# Fitting a two-helix minibinder to a muconolactone isomerase domain

A methionine at the very start of the target chain lies at one edge of our binding site, offering a greasy side chain near a helix dotted with glutamates. The target is a bacterial muconolactone isomerase domain-containing protein, and a 64-residue minibinder meets it with two helices.

Target sequence: MQLMIVGEHELGRWKEIREKVSRIFNQPPPGVRILHRYATLNGNLTFAIIEAEREEEVAKLMTELSAMSRYTVYPIYEVGEREQAEVVKEESFDSMHGPI

Starting binder: MSRREEQLLFLIRQAEKIQPSFNEKLEEVRRSGVSGAEKRRQRRQILRNKRQLMAQARAARRAV

Every structure and outcome here comes from computation, and none from an experiment. All changes are made in the binder, and each design is compared with the baseline, the best design up to that point.

## Along the target's helix and strand

Can we change isoleucine 46 to tyrosine and glutamine 52 to aspartate without losing binding? No, predicted binding drops, and we keep the starting design. Tyr46 retains the contacts with target Ser66 and Ala67 and adds a hydrogen bond to the backbone of Thr63. Asp52 forms a salt bridge with target Arg70 but gives up a hydrogen bond to Thr72. New polar contacts do not guarantee improvement, and either change could be responsible.

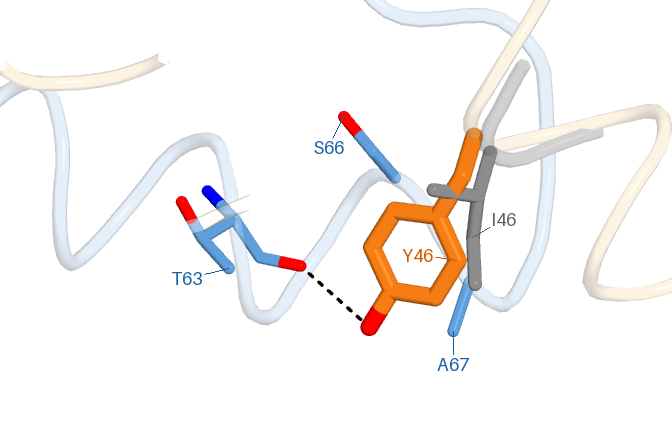
Isoleucine 46 to tyrosine, with the old side chain gray, the new one orange, and target Thr63, Ser66 and Ala67 blue. Each close-up shows one of several predicted models, with close polar atoms joined by dashes; the text counts only contacts that most of the models share.

If glutamine 7 to phenylalanine and asparagine 49 to tyrosine were the only differences, would binding stay the same? No, it is predicted to fall sharply. Asn49 hydrogen-bonds to the target backbone at Ser66, Ser69 and Tyr71, whereas Tyr49 merely rests against Met62 and Ser66. Position 7 trades target Met1 for Phe93, and the whole binder shifts. Losing those backbone bonds is a plausible cause.

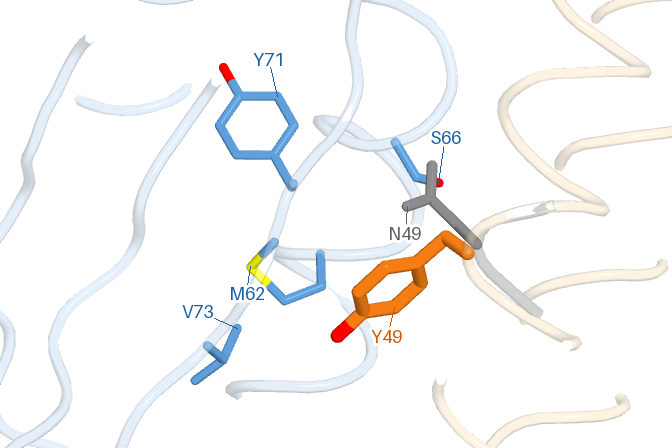
Asparagine 49 to tyrosine near target Met62, Ser66 and Tyr71, with the old binder laid onto the new pose.

## The face of the binder's first helix

In the model, does changing glutamine 7 to tryptophan and lysine 25 to proline tighten or loosen the complex? It loosens it greatly, leaving no reliable placement for the binder. In the baseline, Gln7 touches target Met1 and Pro75, and Lys25 forms a salt bridge with target Glu64. Proline removes that charge and may disturb the helix, while tryptophan may be too bulky.

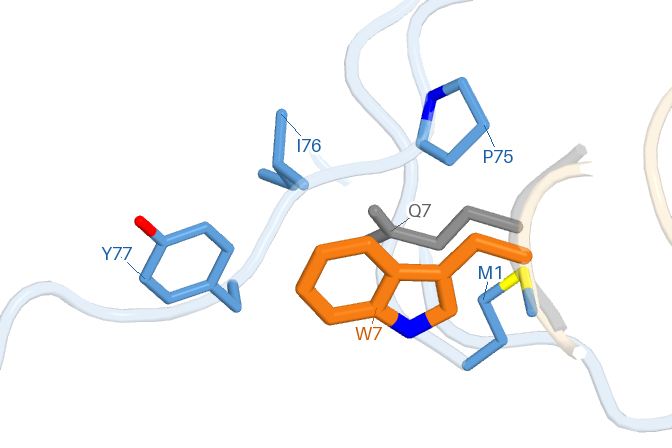
Glutamine 7 to tryptophan, overlaid on the earlier pose beside target Met1, Pro75, Ile76 and Tyr77.

Does a design changing leucine 11 to proline and isoleucine 18 to lysine improve on the baseline? No, predicted binding declines steeply, and the binder's position becomes uncertain. Leu11 normally lies against target Pro75, and Ile18 against target Ala59. Proline lacks the amide hydrogen a helix relies on, and lysine brings charge to a nonpolar contact, so both are suspects.

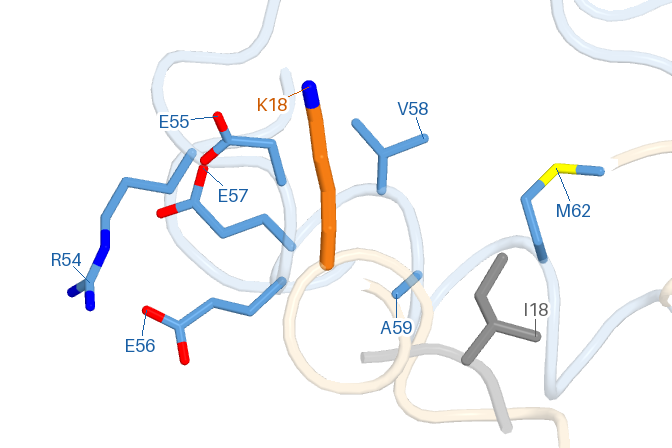
Isoleucine 18 to lysine, overlaid on the earlier pose near target Val58, Ala59 and Met62.

Is it safe to change phenylalanine 10 to arginine and lysine 25 to tyrosine? No, expected binding drops a long way, with no dependable complex to inspect. The baseline's Phe10 nestles among target Met1, Leu3, Arg54, Glu55 and Val58. Arginine probably suits the nonpolar part of this patch poorly, and tyrosine cannot replace the salt bridge to target Glu64.

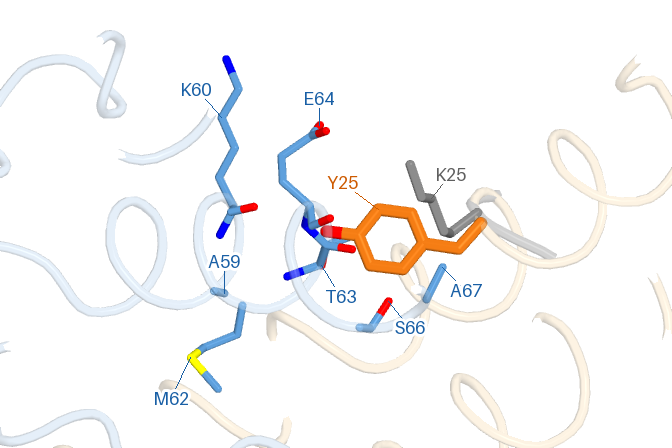
Lysine 25 to tyrosine, overlaid on the earlier pose near target Thr63, Glu64 and Ala67.

Suppose we change only glutamate 6 to methionine and phenylalanine 10 to methionine: does binding hold? No, the model predicts a large decrease and cannot place the binder with confidence. Glu6 only grazes target Met1, so suspicion falls on position 10. Methionine is hydrophobic too, but its flexible chain may not cover target Leu3 and Val58 as a broad ring does.

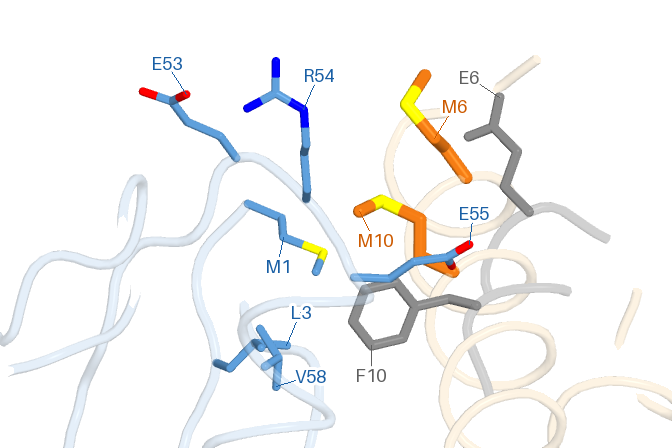
Phenylalanine 10 to methionine and glutamate 6 to methionine, with target Met1, Leu3, Glu55 and Val58.

## The acidic patch and the exposed backbone

Is the modelled complex tighter or looser when we change lysine 17 to glutamine and asparagine 49 to aspartate? It is far looser, with no trustworthy arrangement. Glutamine removes a positive charge beside target Glu56. Aspartate has nearly the shape of asparagine, but its charged side chain cannot donate hydrogen bonds, which probably undoes bonding to the target backbone.

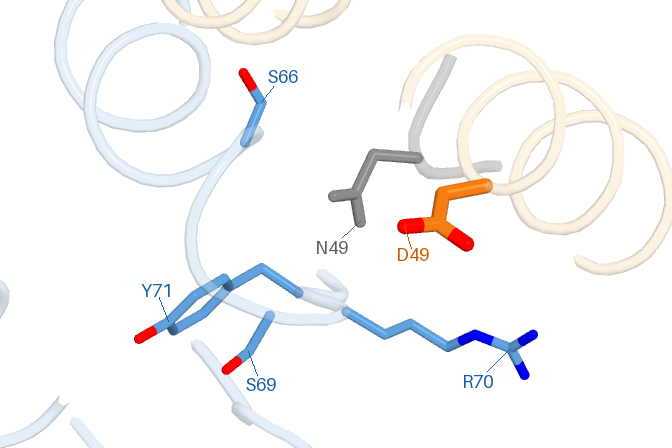
Asparagine 49 to aspartate, overlaid on the earlier pose with target Ser66, Ser69, Arg70 and Tyr71.

Compared with the baseline, does changing glutamate 6 to arginine and glutamine 14 to valine improve binding? Yes, predicted binding improves, and both changes enter the baseline. Val14 keeps glutamine's contacts with target Val58 and Ala59 and adds Glu55, plausibly giving a snugger nonpolar fit. Arg6 only brushes target Met1 and Glu83, though its charge may suit the acidic surroundings. We cannot divide the credit.

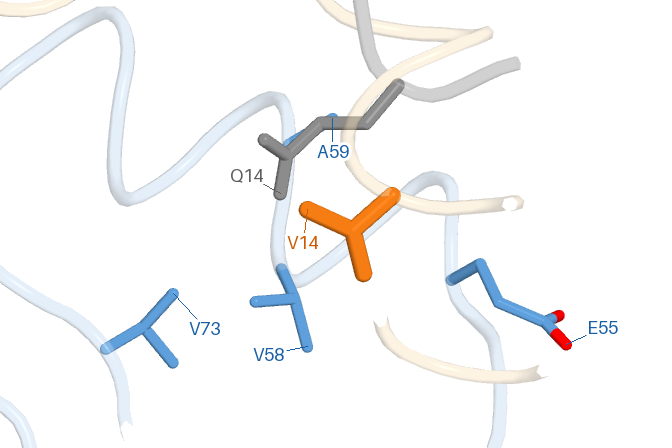
Glutamine 14 to valine, with target Glu55, Val58, Ala59 and Val73.

Can we change phenylalanine 10 to histidine and phenylalanine 22 to aspartate at no cost? No, computed binding falls heavily, and no convincing complex emerges. Histidine offers a smaller, more polar ring to the patch around target Leu3. Aspartate puts a charge where Phe22 covers target Met62, Thr63 and Ser66. Both probably sacrifice hydrophobic packing.

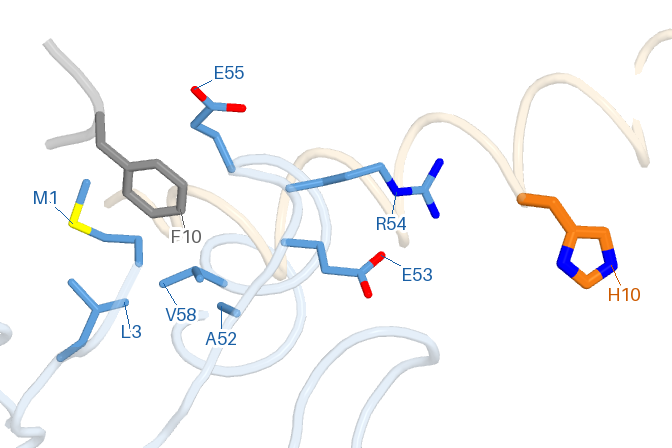
Phenylalanine 10 to histidine, overlaid on the earlier pose among target Met1, Leu3, Arg54, Glu55 and Val58.

## From target Thr63 to Tyr74

With isoleucine 46 to tyrosine and glutamine 56 to tyrosine as the only differences, would binding be unchanged? No, it is predicted to decrease. Tyr46 again bonds to the backbone of target Thr63, but the backbone bond between Ile46 and target Ser66 disappears. Tyr56 leans on target Tyr74, giving up a hydrogen bond to the backbone of Val73. Tyr46 now figures in two setbacks, though never alone.

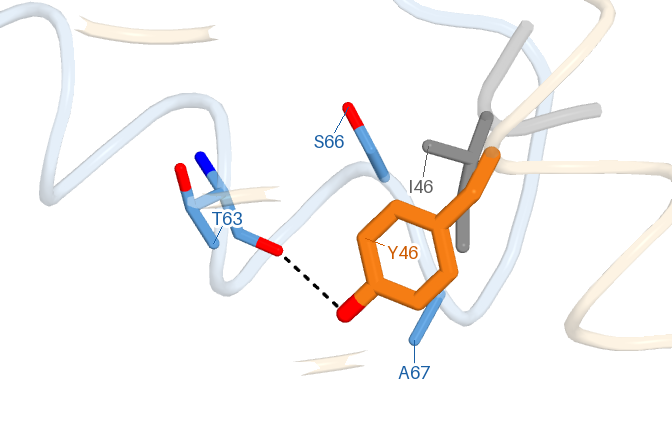
Isoleucine 46 to tyrosine beside target Thr63, Ser66 and Ala67.

Do serine 21 to glycine and arginine 48 to alanine tighten or loosen the computed complex? They tighten it, and this design becomes the baseline. Arg48 sits close to target Arg70, so trimming it to alanine probably relieves repulsion between positive charges. Nearby, binder Gln45 gains a hydrogen bond to that target arginine's backbone. Gly21 loses serine's hydrogen bond to target Thr63, so its contacts suggest no benefit of its own.

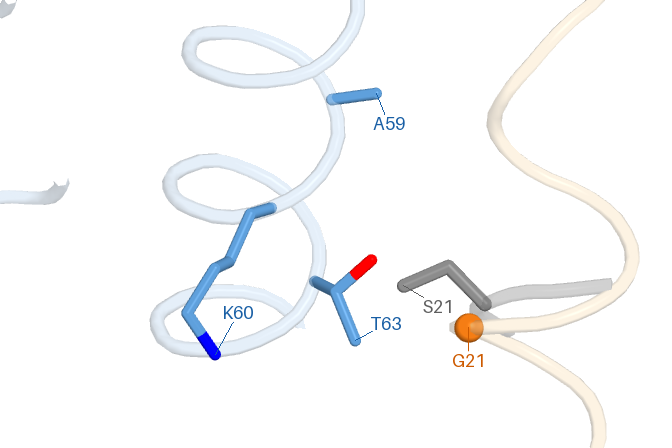
Serine 21 to glycine, with target Ala59, Lys60 and Thr63.

Does the design changing isoleucine 18 to alanine and glutamine 45 to leucine bind better than this baseline? Yes, in the prediction it does, and we carry both forward. Ala18 still touches target Ala59 despite its smaller size. Leu45 forfeits the backbone hydrogen bond but lies against target Ala67, Ser69 and Arg70. Better nonpolar packing there, or less crowding at position 18, could explain the gain.

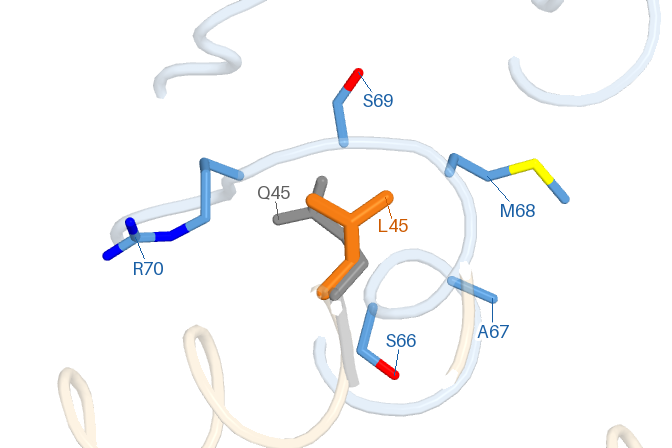
Glutamine 45 to leucine beside the target stretch from Ser66 to Arg70.

## Around target Val58 and Ala59

Can we change valine 14 to isoleucine and proline 20 to glutamine without losing binding? Yes, predicted binding holds about steady, but without a gain the baseline stays. Ile14 meets target Glu55, Val58 and Ala59 just as valine does, although binder Phe10 loses touch with Val58. Position 20 makes no lasting target contact in either form.

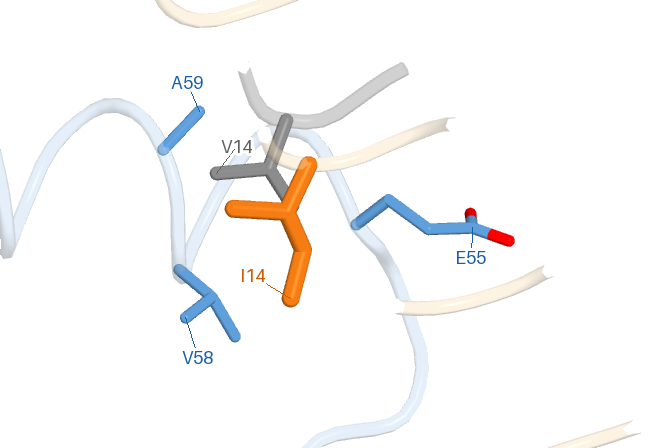
Valine 14 to isoleucine, with target Glu55, Val58 and Ala59.

If we instead pair valine 14 to isoleucine with alanine 18 to asparagine, does binding remain the same? No, modelled binding decreases. Asn18 adds a hydrogen bond to target Thr63, but binder Phe22 loses that threonine and Ile14 loses target Ala59. Since Ile14 is tolerated in the previous design, asparagine is the likelier cause, perhaps because its polar group disturbs the neighboring packing.

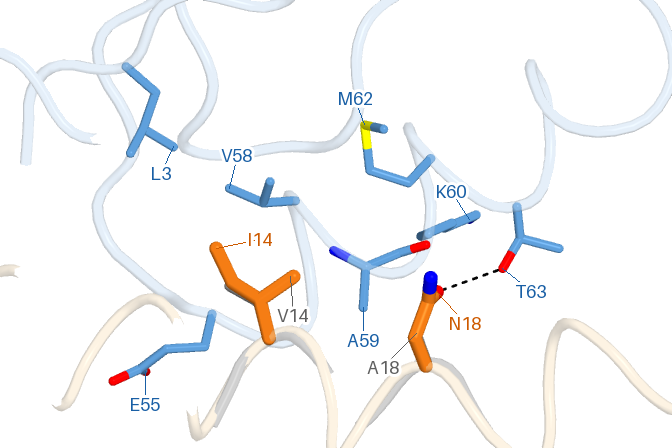
Valine 14 to isoleucine and alanine 18 to asparagine, with target Glu55, Val58, Ala59 and Thr63.

## The rim of the interface

In the model, does changing lysine 17 to phenylalanine and leucine 45 to glutamine tighten or loosen the complex? Neither: it is about unchanged, and the baseline stands. Phe17 keeps target Glu56 and adds Glu55, while Gln45 keeps target Ala67 and Ser69 but loses Arg70. Either leucine matters little here or the two changes offset each other.

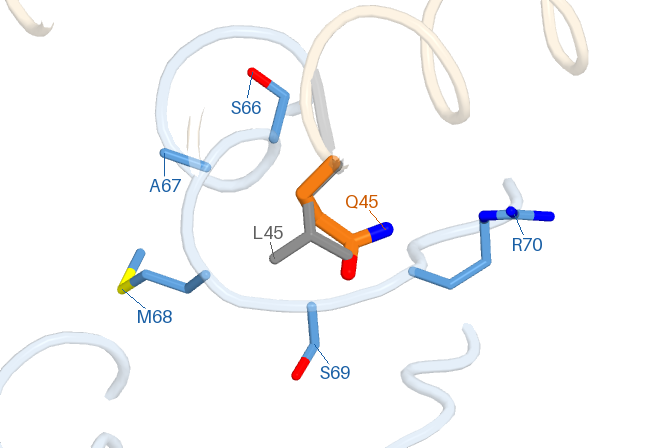
Leucine 45 to glutamine, with target Ala67, Ser69 and Arg70.

Does changing arginine 3 to aspartate and phenylalanine 22 to tryptophan improve on the baseline? No, predicted binding is on a par, so neither is adopted. Asp3 gives up arginine's contact with target Tyr77 and its salt bridge to Glu83, suggesting that these are dispensable. Trp22 covers target Thr63 and Ser66 as phenylalanine does.

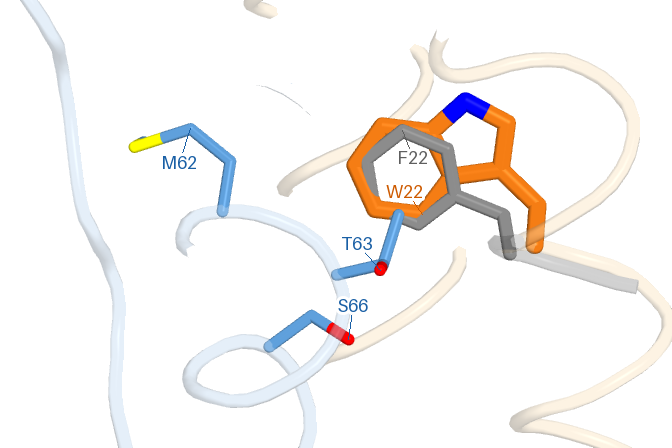
Phenylalanine 22 to tryptophan, with target Met62, Thr63 and Ser66.

Can we safely change glutamine 7 to phenylalanine and arginine 13 to leucine? Yes, binding is expected to stay about level, and we keep the baseline. Phe7 loses a hydrogen bond to the backbone of target Ile76 but touches Met1, Pro75, Ile76 and Tyr77. Binder position 13 still meets target Glu55. This tolerance of Phe7 points to Tyr49 as the likely problem in their earlier pairing.

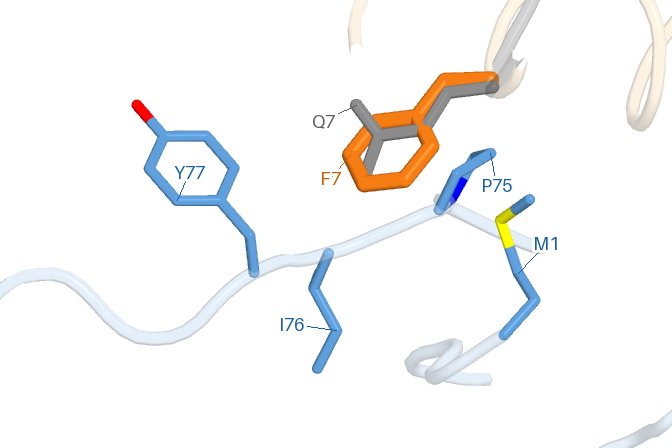
Glutamine 7 to phenylalanine, with target Met1, Pro75, Ile76 and Tyr77.

## The whole interface

The best design changes glutamate 6 to arginine, glutamine 14 to valine, isoleucine 18 to alanine, serine 21 to glycine, glutamine 45 to leucine and arginine 48 to alanine. Its predicted binding is far better than that of the start.

Final binder: MSRRERQLLFLIRVAEKAQPGFNEKLEEVRRSGVSGAEKRRQRRLILANKRQLMAQARAARRAV

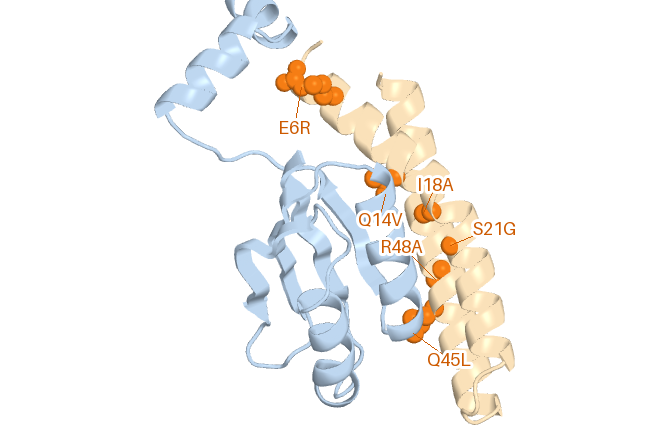
The final complex, with the target pale blue, the binder pale orange, and side chains that differ from the start as orange spheres.

So what does this target want from a binder? The predictions favor two apparent anchors: Phe10 in the patch around target Met1, Leu3 and Val58, and Asn49, whose small neutral amide bonds to the target backbone. Around them, they favor valine or isoleucine at binder position 14, alanine at 18, an aromatic ring at 22, isoleucine at 46 and glutamine at 56. Facing target Arg70, they favor a small uncharged residue at 48 and accept leucine or glutamine at 45. Binder positions 3, 13, 17 and 20 appear more forgiving.

The predictions disfavor proline at binder positions 11 and 25, charge at 18 and 22, asparagine at 18, tyrosine at 46, and every replacement tried for either anchor. Because the changes come in pairs, each of these preferences is an inference. Together they favor preserving nonpolar packing and the bonds made by Asn49 over adding a hydrogen bond wherever one will fit.